Nanobody binding to an Actinomycetes DUF3263 domain-containing protein

Target, the DUF3263 domain-containing protein: MLSAQDRAALDLEARFWHFAGTKEMAIRRELGESPIRHYQRVVRLLGDPEAIAYAPMTCARLRAVLERRQRRVA

Starting nanobody, numbered sequentially along the chain: DVQLVESGGGVVQPGGSLRLSCVASGYLVNLLAVGWYRQAPGKEREKVAHIFRSGSTGYADSAKGRFTISRDESKNTVYLQMNSLRPEDTAAYYCRAVDIFSPDDYWGQGTLVTVSS

Predicted starting complex, target first:
């Protein structure tokens, strides 16, 4: 079941962010939670069929970006 | 910001074993991709092993079969178990973390490994 907080987190991620610091301030201000708790939520949501159905383009983009970033250690 | 502290280095005889630790602070290790790298004097830094957020791992050819990278989320730590050590493994060993939610990279200060008689 997708909560209001879950939908708000995905909606925030759907926006374009040029800088991590600016996004993290928005997470605190708009979502009322720490960036780390938000990121834990996002990771859970990327594996949730209801989240994928709610925001398919956002979830696909996030998976691609996160996978690309982690390849930097390979 | 993520801070990484390596430990576990030391002097060991050929054929010996060491376990290196990379303790993360300021972030959760399960939101990071982490790699171990090494640099011997006069040489370029090279990758040894990596572990992705998912737990998927990879190794350099020089490390395969001898080294194992692992993660313990309860201790916010990534390990490198090094077995069958050889003199050519002598180097400073560094952990590197990549935050999967930003473009930032972080490096530890390193821990020295010396394999000699």
């Amino acid at each position: 079941m997708l909560s209001a907080q879950d939908r708000a987190a995905l909606d925030l991620e759907a926006r374009f962010w040029h800088f991590a610091g600016t996004k993290e301030m928005a997470i605190r201000r708009e979502l009322g939670e720490s960036p780390i708790r938000h990121y834990q939520r996002v990771v859970r949501l990327l594996g949730d069929p209801e989240a994928i159905a709610y925001a398919p383009m956002t979830c696909a983009r996030l998976r691609a970006v996160l996978e690309r970033r982690q390849r930097r250690v390979a | 910001d993520v801070q990484l502290v390596e430990s576990g280095g030391g002097v060991v005889q050929p054929g010996g074993s060491l376990r290196l630790s990379c303790v993360a602070s300021g972030y959760l290790v399960n939101l990071l991709a982490v790699g171990w790298y090494r640099q011997a004097p006069g040489k370029e830094r090279e990758k040894v092993a990596h572990i992705f957020r998912s737990g998927s791992t990879g190794y350099a050819d020089s490390a395969k079969g001898r080294f194992t990278i692992s993660r313990d989320e309860s201790k916010n730590t990534v390990y490198l178990q090094m077995n069958s050590l050889r003199p050519e493994d002598t180097a400073a060993y560094y952990c590197r973390a990549v935050d999967i939610f930003s473009p930032d990279d972080y490096w530890g200060q390193g821990t020295l490994v010396t394999v000699s008689s």

All structures and binding effects here are calculated predictions that only experiments could confirm.

The first mutant is L31->Y, in CDR1, where the leucine rests against target Y39 and Q40. The swap is predicted to render the binder less potent at binding the target. The mutant cannot be placed reliably, so its contacts are unknown, but a rigid phenol ring may be too bulky here.

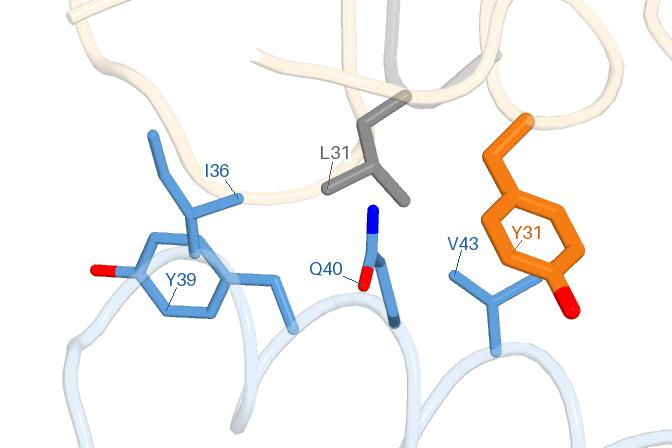
L31->Y near target Y39 and Q40, with the old side chain gray, the new one orange and target residues blue. Only one of the repeated predictions is pictured each time, with dashes for its possible hydrogen bonds; the description keeps to bonds found in a majority of the models.

F52->L/D105->Y alters two loops. In CDR2, F52 lies against target Q70, R71, V73 and A74, while D105 in CDR3 forms a salt bridge with target R72. As a result of the pair, predicted affinity falls sharply. No dependable bound structure emerges. Giving up either the broad ring or the charge pairing could be responsible.

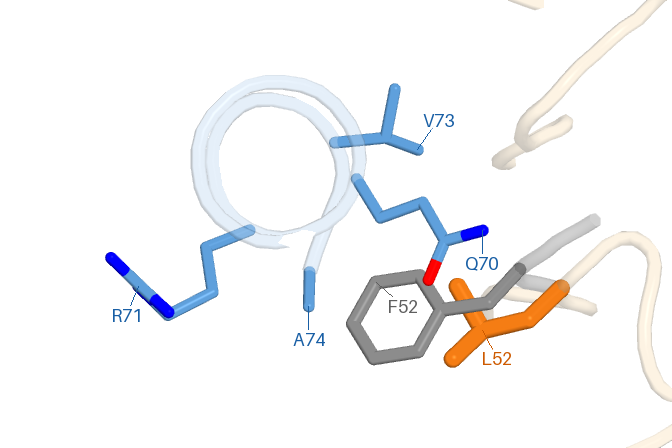
The F52->L swap beside target Q70, R71, V73 and A74.

R96->N/D105->K changes two charged CDR3 residues. R96 hydrogen-bonds to the backbone of target R72, despite their like charges, and D105 pairs with that arginine's side chain. The swaps leave the binder's modelled hold on the target looser than the incumbent's, the incumbent being the best design so far. The binding mode is uncertain. Lysine would presumably repel the arginine that aspartate attracts, and asparagine may be too short to reach its backbone.

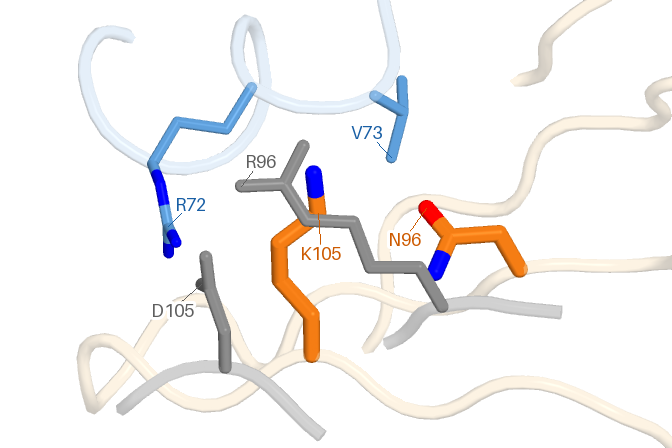
R96->N/D105->K with target R72 and V73.

F52->L on its own replaces the ring lying along target Q70, R71, V73 and A74. In predicted binding, the advantage goes to the incumbent by a wide margin. Again there is no trustworthy complex. This swap suffices for a large loss without any change at D105, probably because leucine cannot cover the same surface as a flat ring.

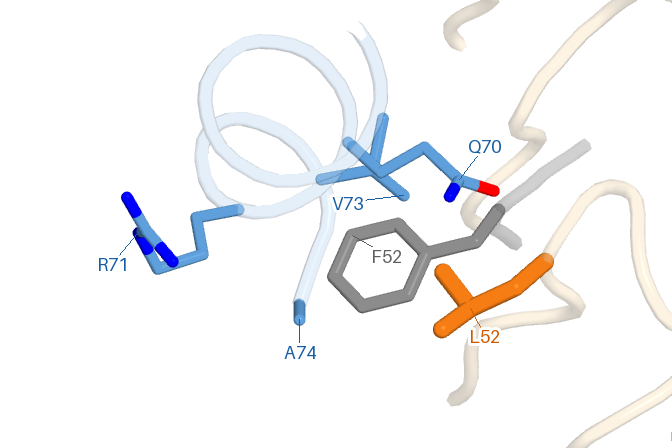
F52->L with target Q70, R71, V73 and A74.

L28->G removes a CDR1 side chain that touches target I36 and Q40. The mutant is expected to bind more weakly than the incumbent. Its position on the target is unresolved, but glycine offers no side chain to cover the isoleucine and may also make the loop floppier.

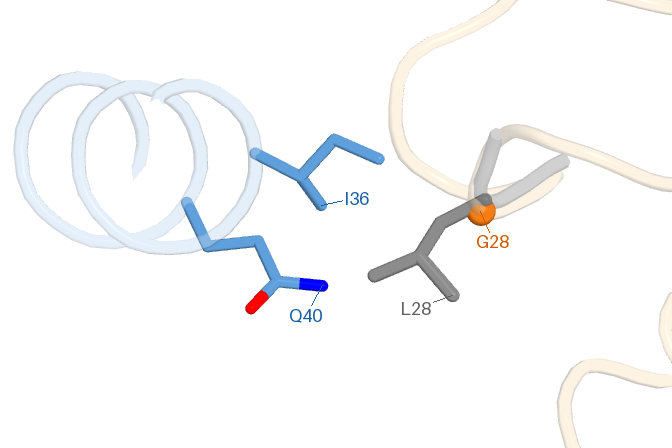
L28->G near target I36 and Q40.

F101->Y adds a hydroxyl to the CDR3 ring that nestles among target Y39, V42, V43 and L66, at a position with a backbone hydrogen bond to target R69. This renders the binder neither appreciably more nor less potent in the prediction, and the incumbent stays. The tyrosine keeps only the contact with target Y39. Binder I100 picks up target Y39 and V43, and binder D99 makes a backbone bond to target R69, while binder L28 loses its contacts and L31 leaves target Y39. The interface seems to shift around the polar group, with gains offsetting losses.

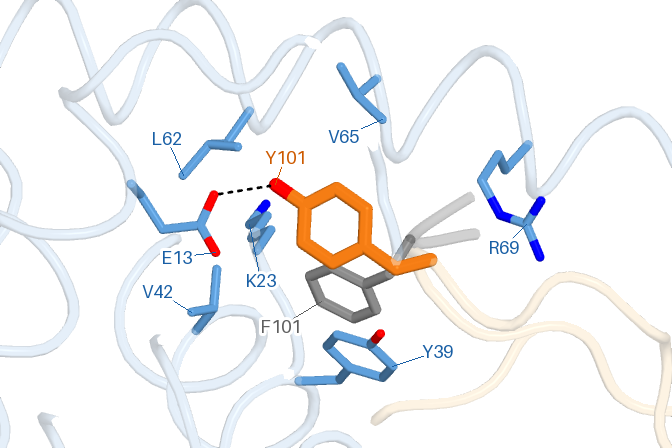
F101->Y among target residues including Y39, V42, L62 and R69.

R53->Y is in CDR2, where the arginine touches target V43 and has a backbone hydrogen bond with target Q70. With this swap, computed affinity increases greatly, and the mutant becomes the incumbent. Tyrosine preserves both interactions and also presses against target L66 and Q70. An aromatic ring likely suits this largely nonpolar patch better than a flexible, charged chain, especially on an arginine-rich target.

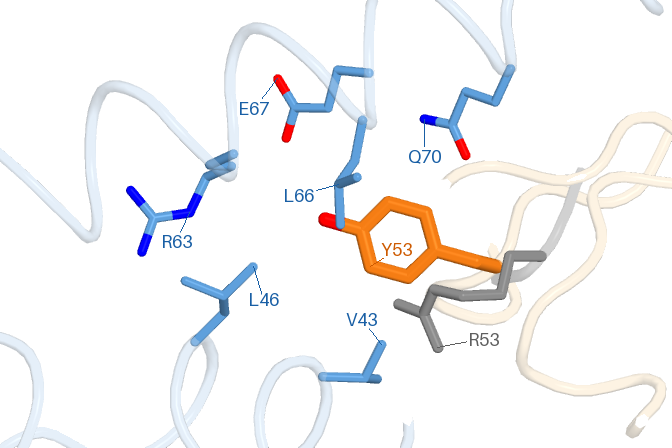
R53->Y with target V43, L66 and Q70.

V98->A/F101->W shrinks one CDR3 residue and enlarges another. In the incumbent, V98 touches target R72 and V73, and F101 sits among target Y39, V42, V43 and L66. Together they leave the predicted hold tighter, and both are carried forward. A98 retains only target R72, whereas W101 keeps the phenylalanine's partners, reaches target L62 and makes a backbone bond with target R69. Binder D99, S102 and D104 gain backbone hydrogen bonds with target R72 as P103 loses its own. The larger ring may fill the hydrophobic site better while alanine lets the loop settle, though neither can be credited alone.

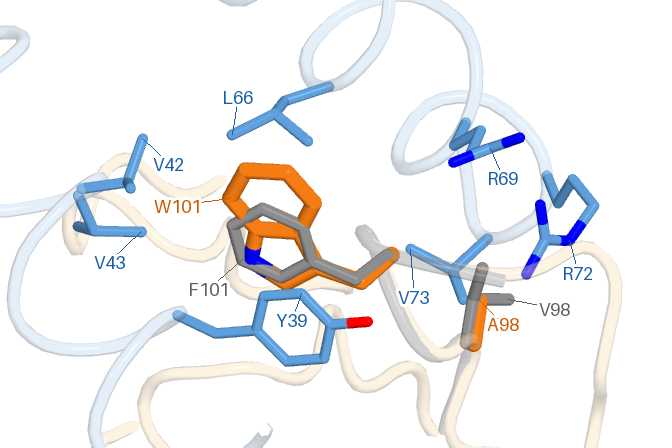
V98->A/F101->W with target Y39, V42, V43, L66, R69, R72 and V73.

D99->M/S102->E replaces two of the CDR3 residues that now make backbone hydrogen bonds with target R72. The modelled comparison strongly favors the incumbent. Both bonds vanish. M99 only grazes target R69, and E102 makes a backbone bond with R69 but lies near the like-charged target E24. Binder P103 regains its bond to target R72, and binder A33 leaves target V73. A disturbed loop and charge repulsion are both plausible causes.

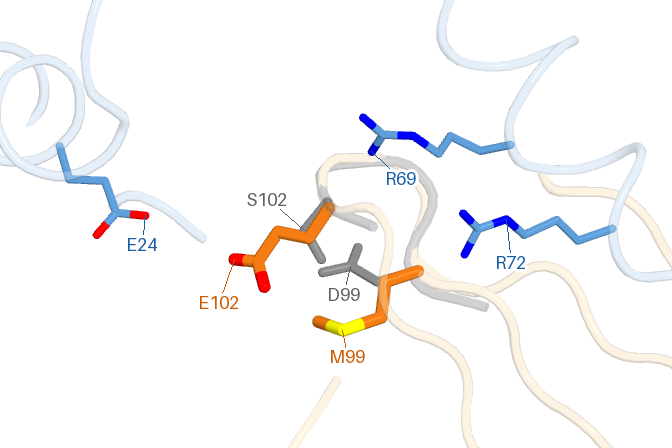
D99->M/S102->E near target E24, R69 and R72.

I100->V shortens a CDR3 residue that touches target L66 and has a backbone hydrogen bond with target R69. Mutant and incumbent are predicted to bind about equally, so isoleucine stays. Valine maintains both interactions and also meets target Q70, which suggests that either branched hydrophobic side chain will do.

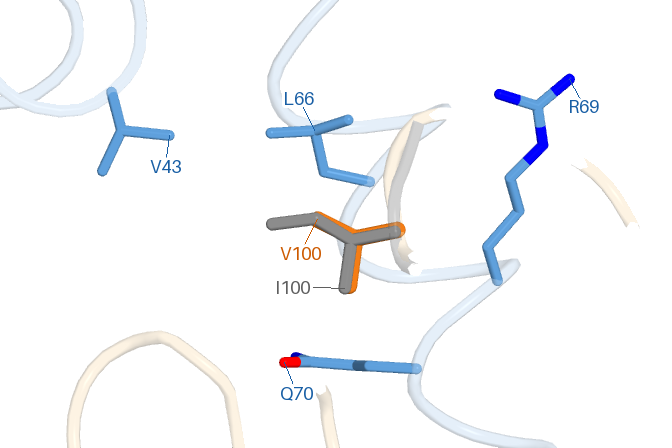
I100->V with target L66, R69 and Q70.

F52->L returns, now on the incumbent carrying Y53, A98 and W101, in which F52 covers target Q70, V73 and A74. The swap renders the binder less potent in the model. This time there is a complex to inspect, and leucine touches only target Q70. Binder R96 also stops resting against target R72, though binder P103 gains a backbone bond there. The ring appears necessary to reach the target's last residues.

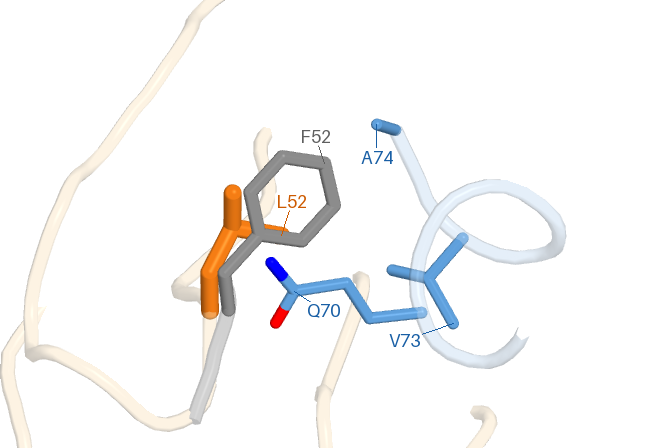
F52->L alongside target Q70, V73 and A74.

V34->K/A98->N puts polar side chains at two nonpolar positions. V34 in CDR1 just brushes target V73, and A98 lies against target R72. As a result, expected affinity decreases steeply. The mutant has no reliable placement. Position 34 usually points into a nanobody's core, where lysine could upset the fold, and asparagine might crowd CDR3.

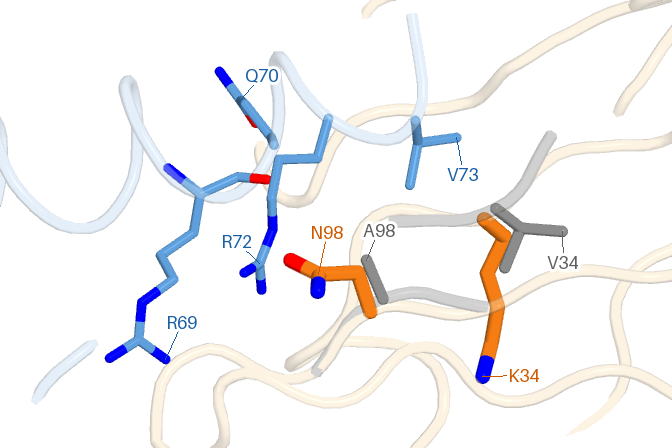
V34->K/A98->N near target R69, Q70, R72 and V73.

A33->V/Y53->Q involves two residues that both meet target Q70. A33 in CDR1 also touches target V73, while Y53 also covers target V43 and L66. The pair leaves the computed hold far looser than the incumbent's. With no credible bound structure, the cause is open: glutamine probably cannot replace the ring on the nonpolar patch, and valine may not fit where alanine does.

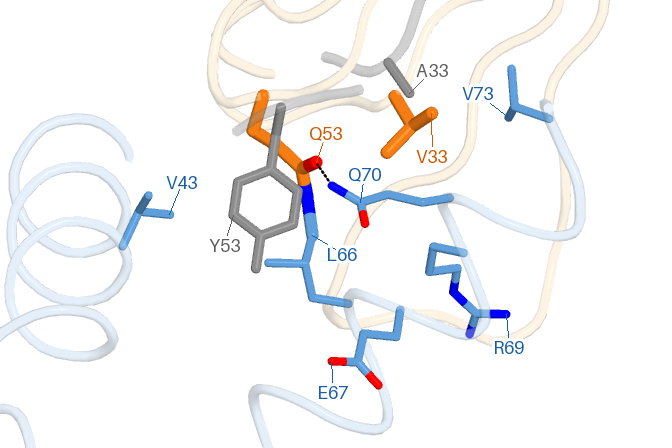
A33->V/Y53->Q with target V43, L66, Q70 and V73.

D99->N turns an acid into an amide at a CDR3 position with a backbone hydrogen bond to target R72. In predicted binding the advantage goes to the mutant, which takes over as incumbent. The bond persists, and neighboring binder I100 now touches target Q70. Such a small change in contacts hardly explains the gain, although asparagine may subtly favor the loop's bound shape.

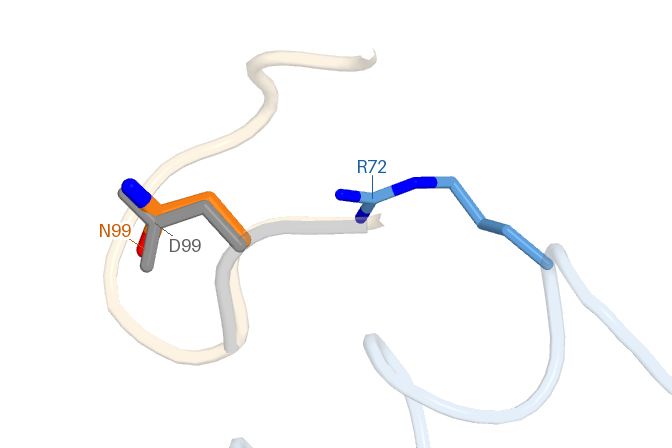
D99->N beside target R72.

W101->E puts a charge in place of the ring surrounded by target Y39, V42, V43, L62 and L66. The mutant is modelled to bind much more weakly than the incumbent. Glutamate keeps the backbone bond with target R69, but of the ring's partners it retains only Y39, and it sits near the acidic target E24. Binder A33, Y53 and A98 lose contacts, while binder L31, Y37 and R96 gain some. Uncovering the hydrophobic site and adding repulsion likely outweigh those gains.

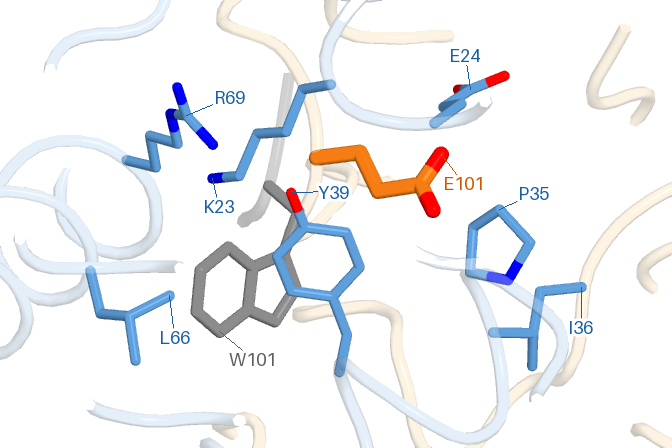
W101->E with target E24, Y39, L66 and R69.

F52->G strips away the side chain spanning target Q70, V73 and A74. It is predicted to render the binder less potent. Glycine scarcely reaches target Q70. Binder A33 loses target V73 and binder I100 loses target Q70, although binder R96 now meets V73. As with leucine, the likely problem is the surface left uncovered.

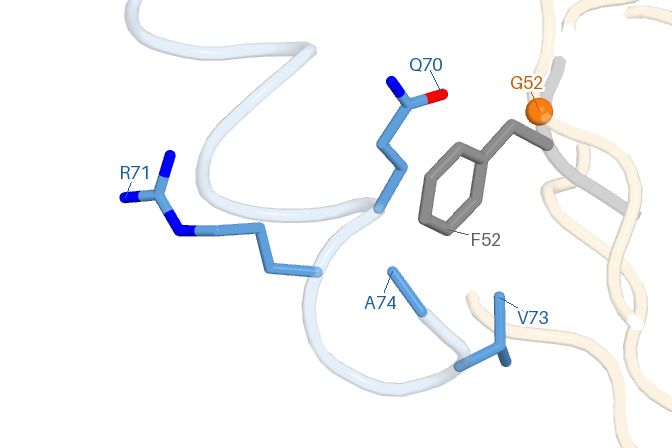
F52->G near target Q70, V73 and A74.

R96->Q/A98->V changes two residues that lie against target R72, with R96 also bonding to its backbone. Computed affinity decreases as a result. V98 touches target R72 and V73, but Q96 only skims them and lacks the hydrogen bond. Binder D105 loses its salt bridge and binder H50 leaves target A74, while binder P103 gains a backbone bond with target R72. Arginine at 96 may help organize this region, though the returning valine could share the blame.

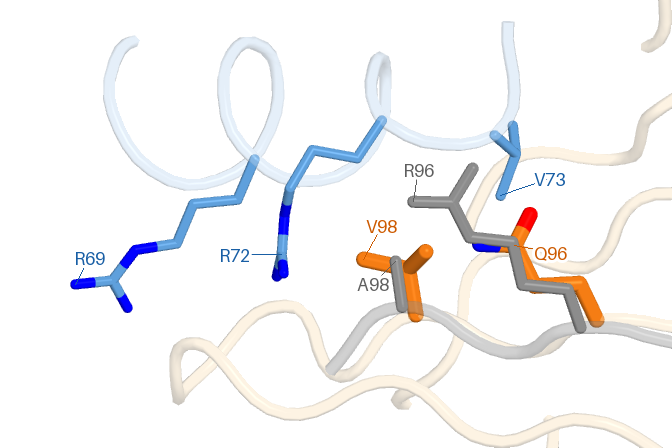
R96->Q/A98->V with target R69, R72 and V73.

L31->M/R96->S replaces the leucine against target Y39 and Q40 and the arginine that touches and bonds to target R72. The swaps leave the predicted hold much looser than the incumbent's. Methionine keeps the leucine's partners and adds target V43, whereas serine loses target R72 and only brushes V73. The contacts point toward position 96 as the cause, but neither swap is tested alone.

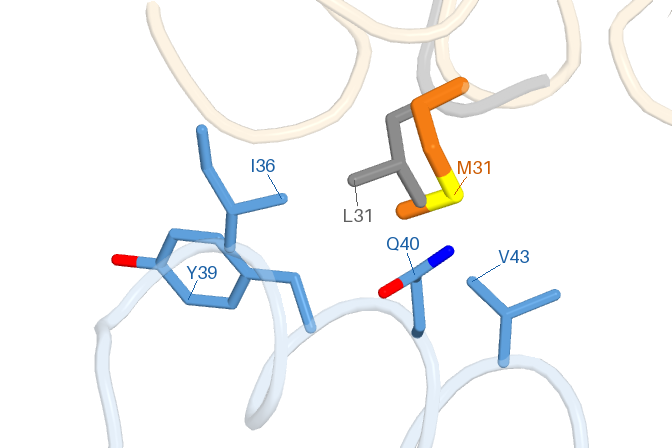
The L31->M swap with target I36, Y39, Q40 and V43.

The best design overall carries R53->Y/V98->A/D99->N/F101->W. It is predicted to bind far more tightly than the starting nanobody, with a confidently modelled interface.

Final sequence: DVQLVESGGGVVQPGGSLRLSCVASGYLVNLLAVGWYRQAPGKEREKVAHIFYSGSTGYADSAKGRFTISRDESKNTVYLQMNSLRPEDTAAYYCRAANIWSPDDYWGQGTLVTVSS

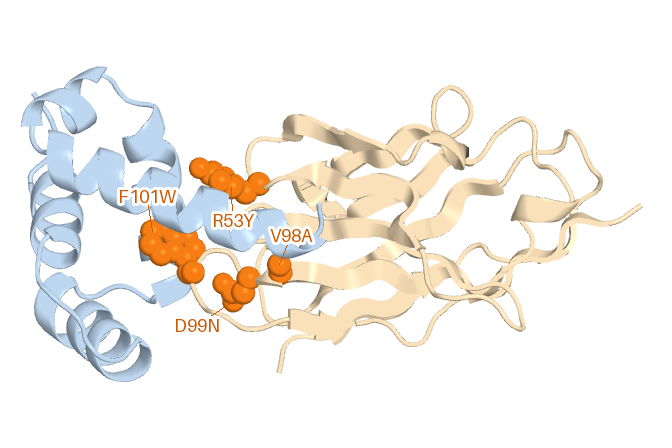
The whole final complex, with the target pale blue, the binder pale orange and the side chains that differ from the start as orange spheres.

Against this target, the predictions favor aromatic side chains at three binder positions. Position 101 takes a large ring among target Y39, V42, V43, L62 and L66, with tryptophan doing best in the company of A98. Position 53 prefers tyrosine over target V43, L66 and Q70, and position 52 needs phenylalanine along target Q70, V73 and A74. Around them, the models favor leucines at binder 28 and 31 to cover target I36, Y39 and Q40, and accept isoleucine or valine at binder 100.

The other anchor is target R72, held by backbone hydrogen bonds from binder N99, S102 and D104, a bond from binder R96 and a salt bridge from binder D105. Asparagine is favored over aspartate at 99, while the case for keeping R96, S102 and D105 rests on contacts and paired swaps. The predictions argue against shrinking binder 28 or 52, putting tyrosine at 31, shortening R96, and placing acids at 101 or 102, where they approach target E24.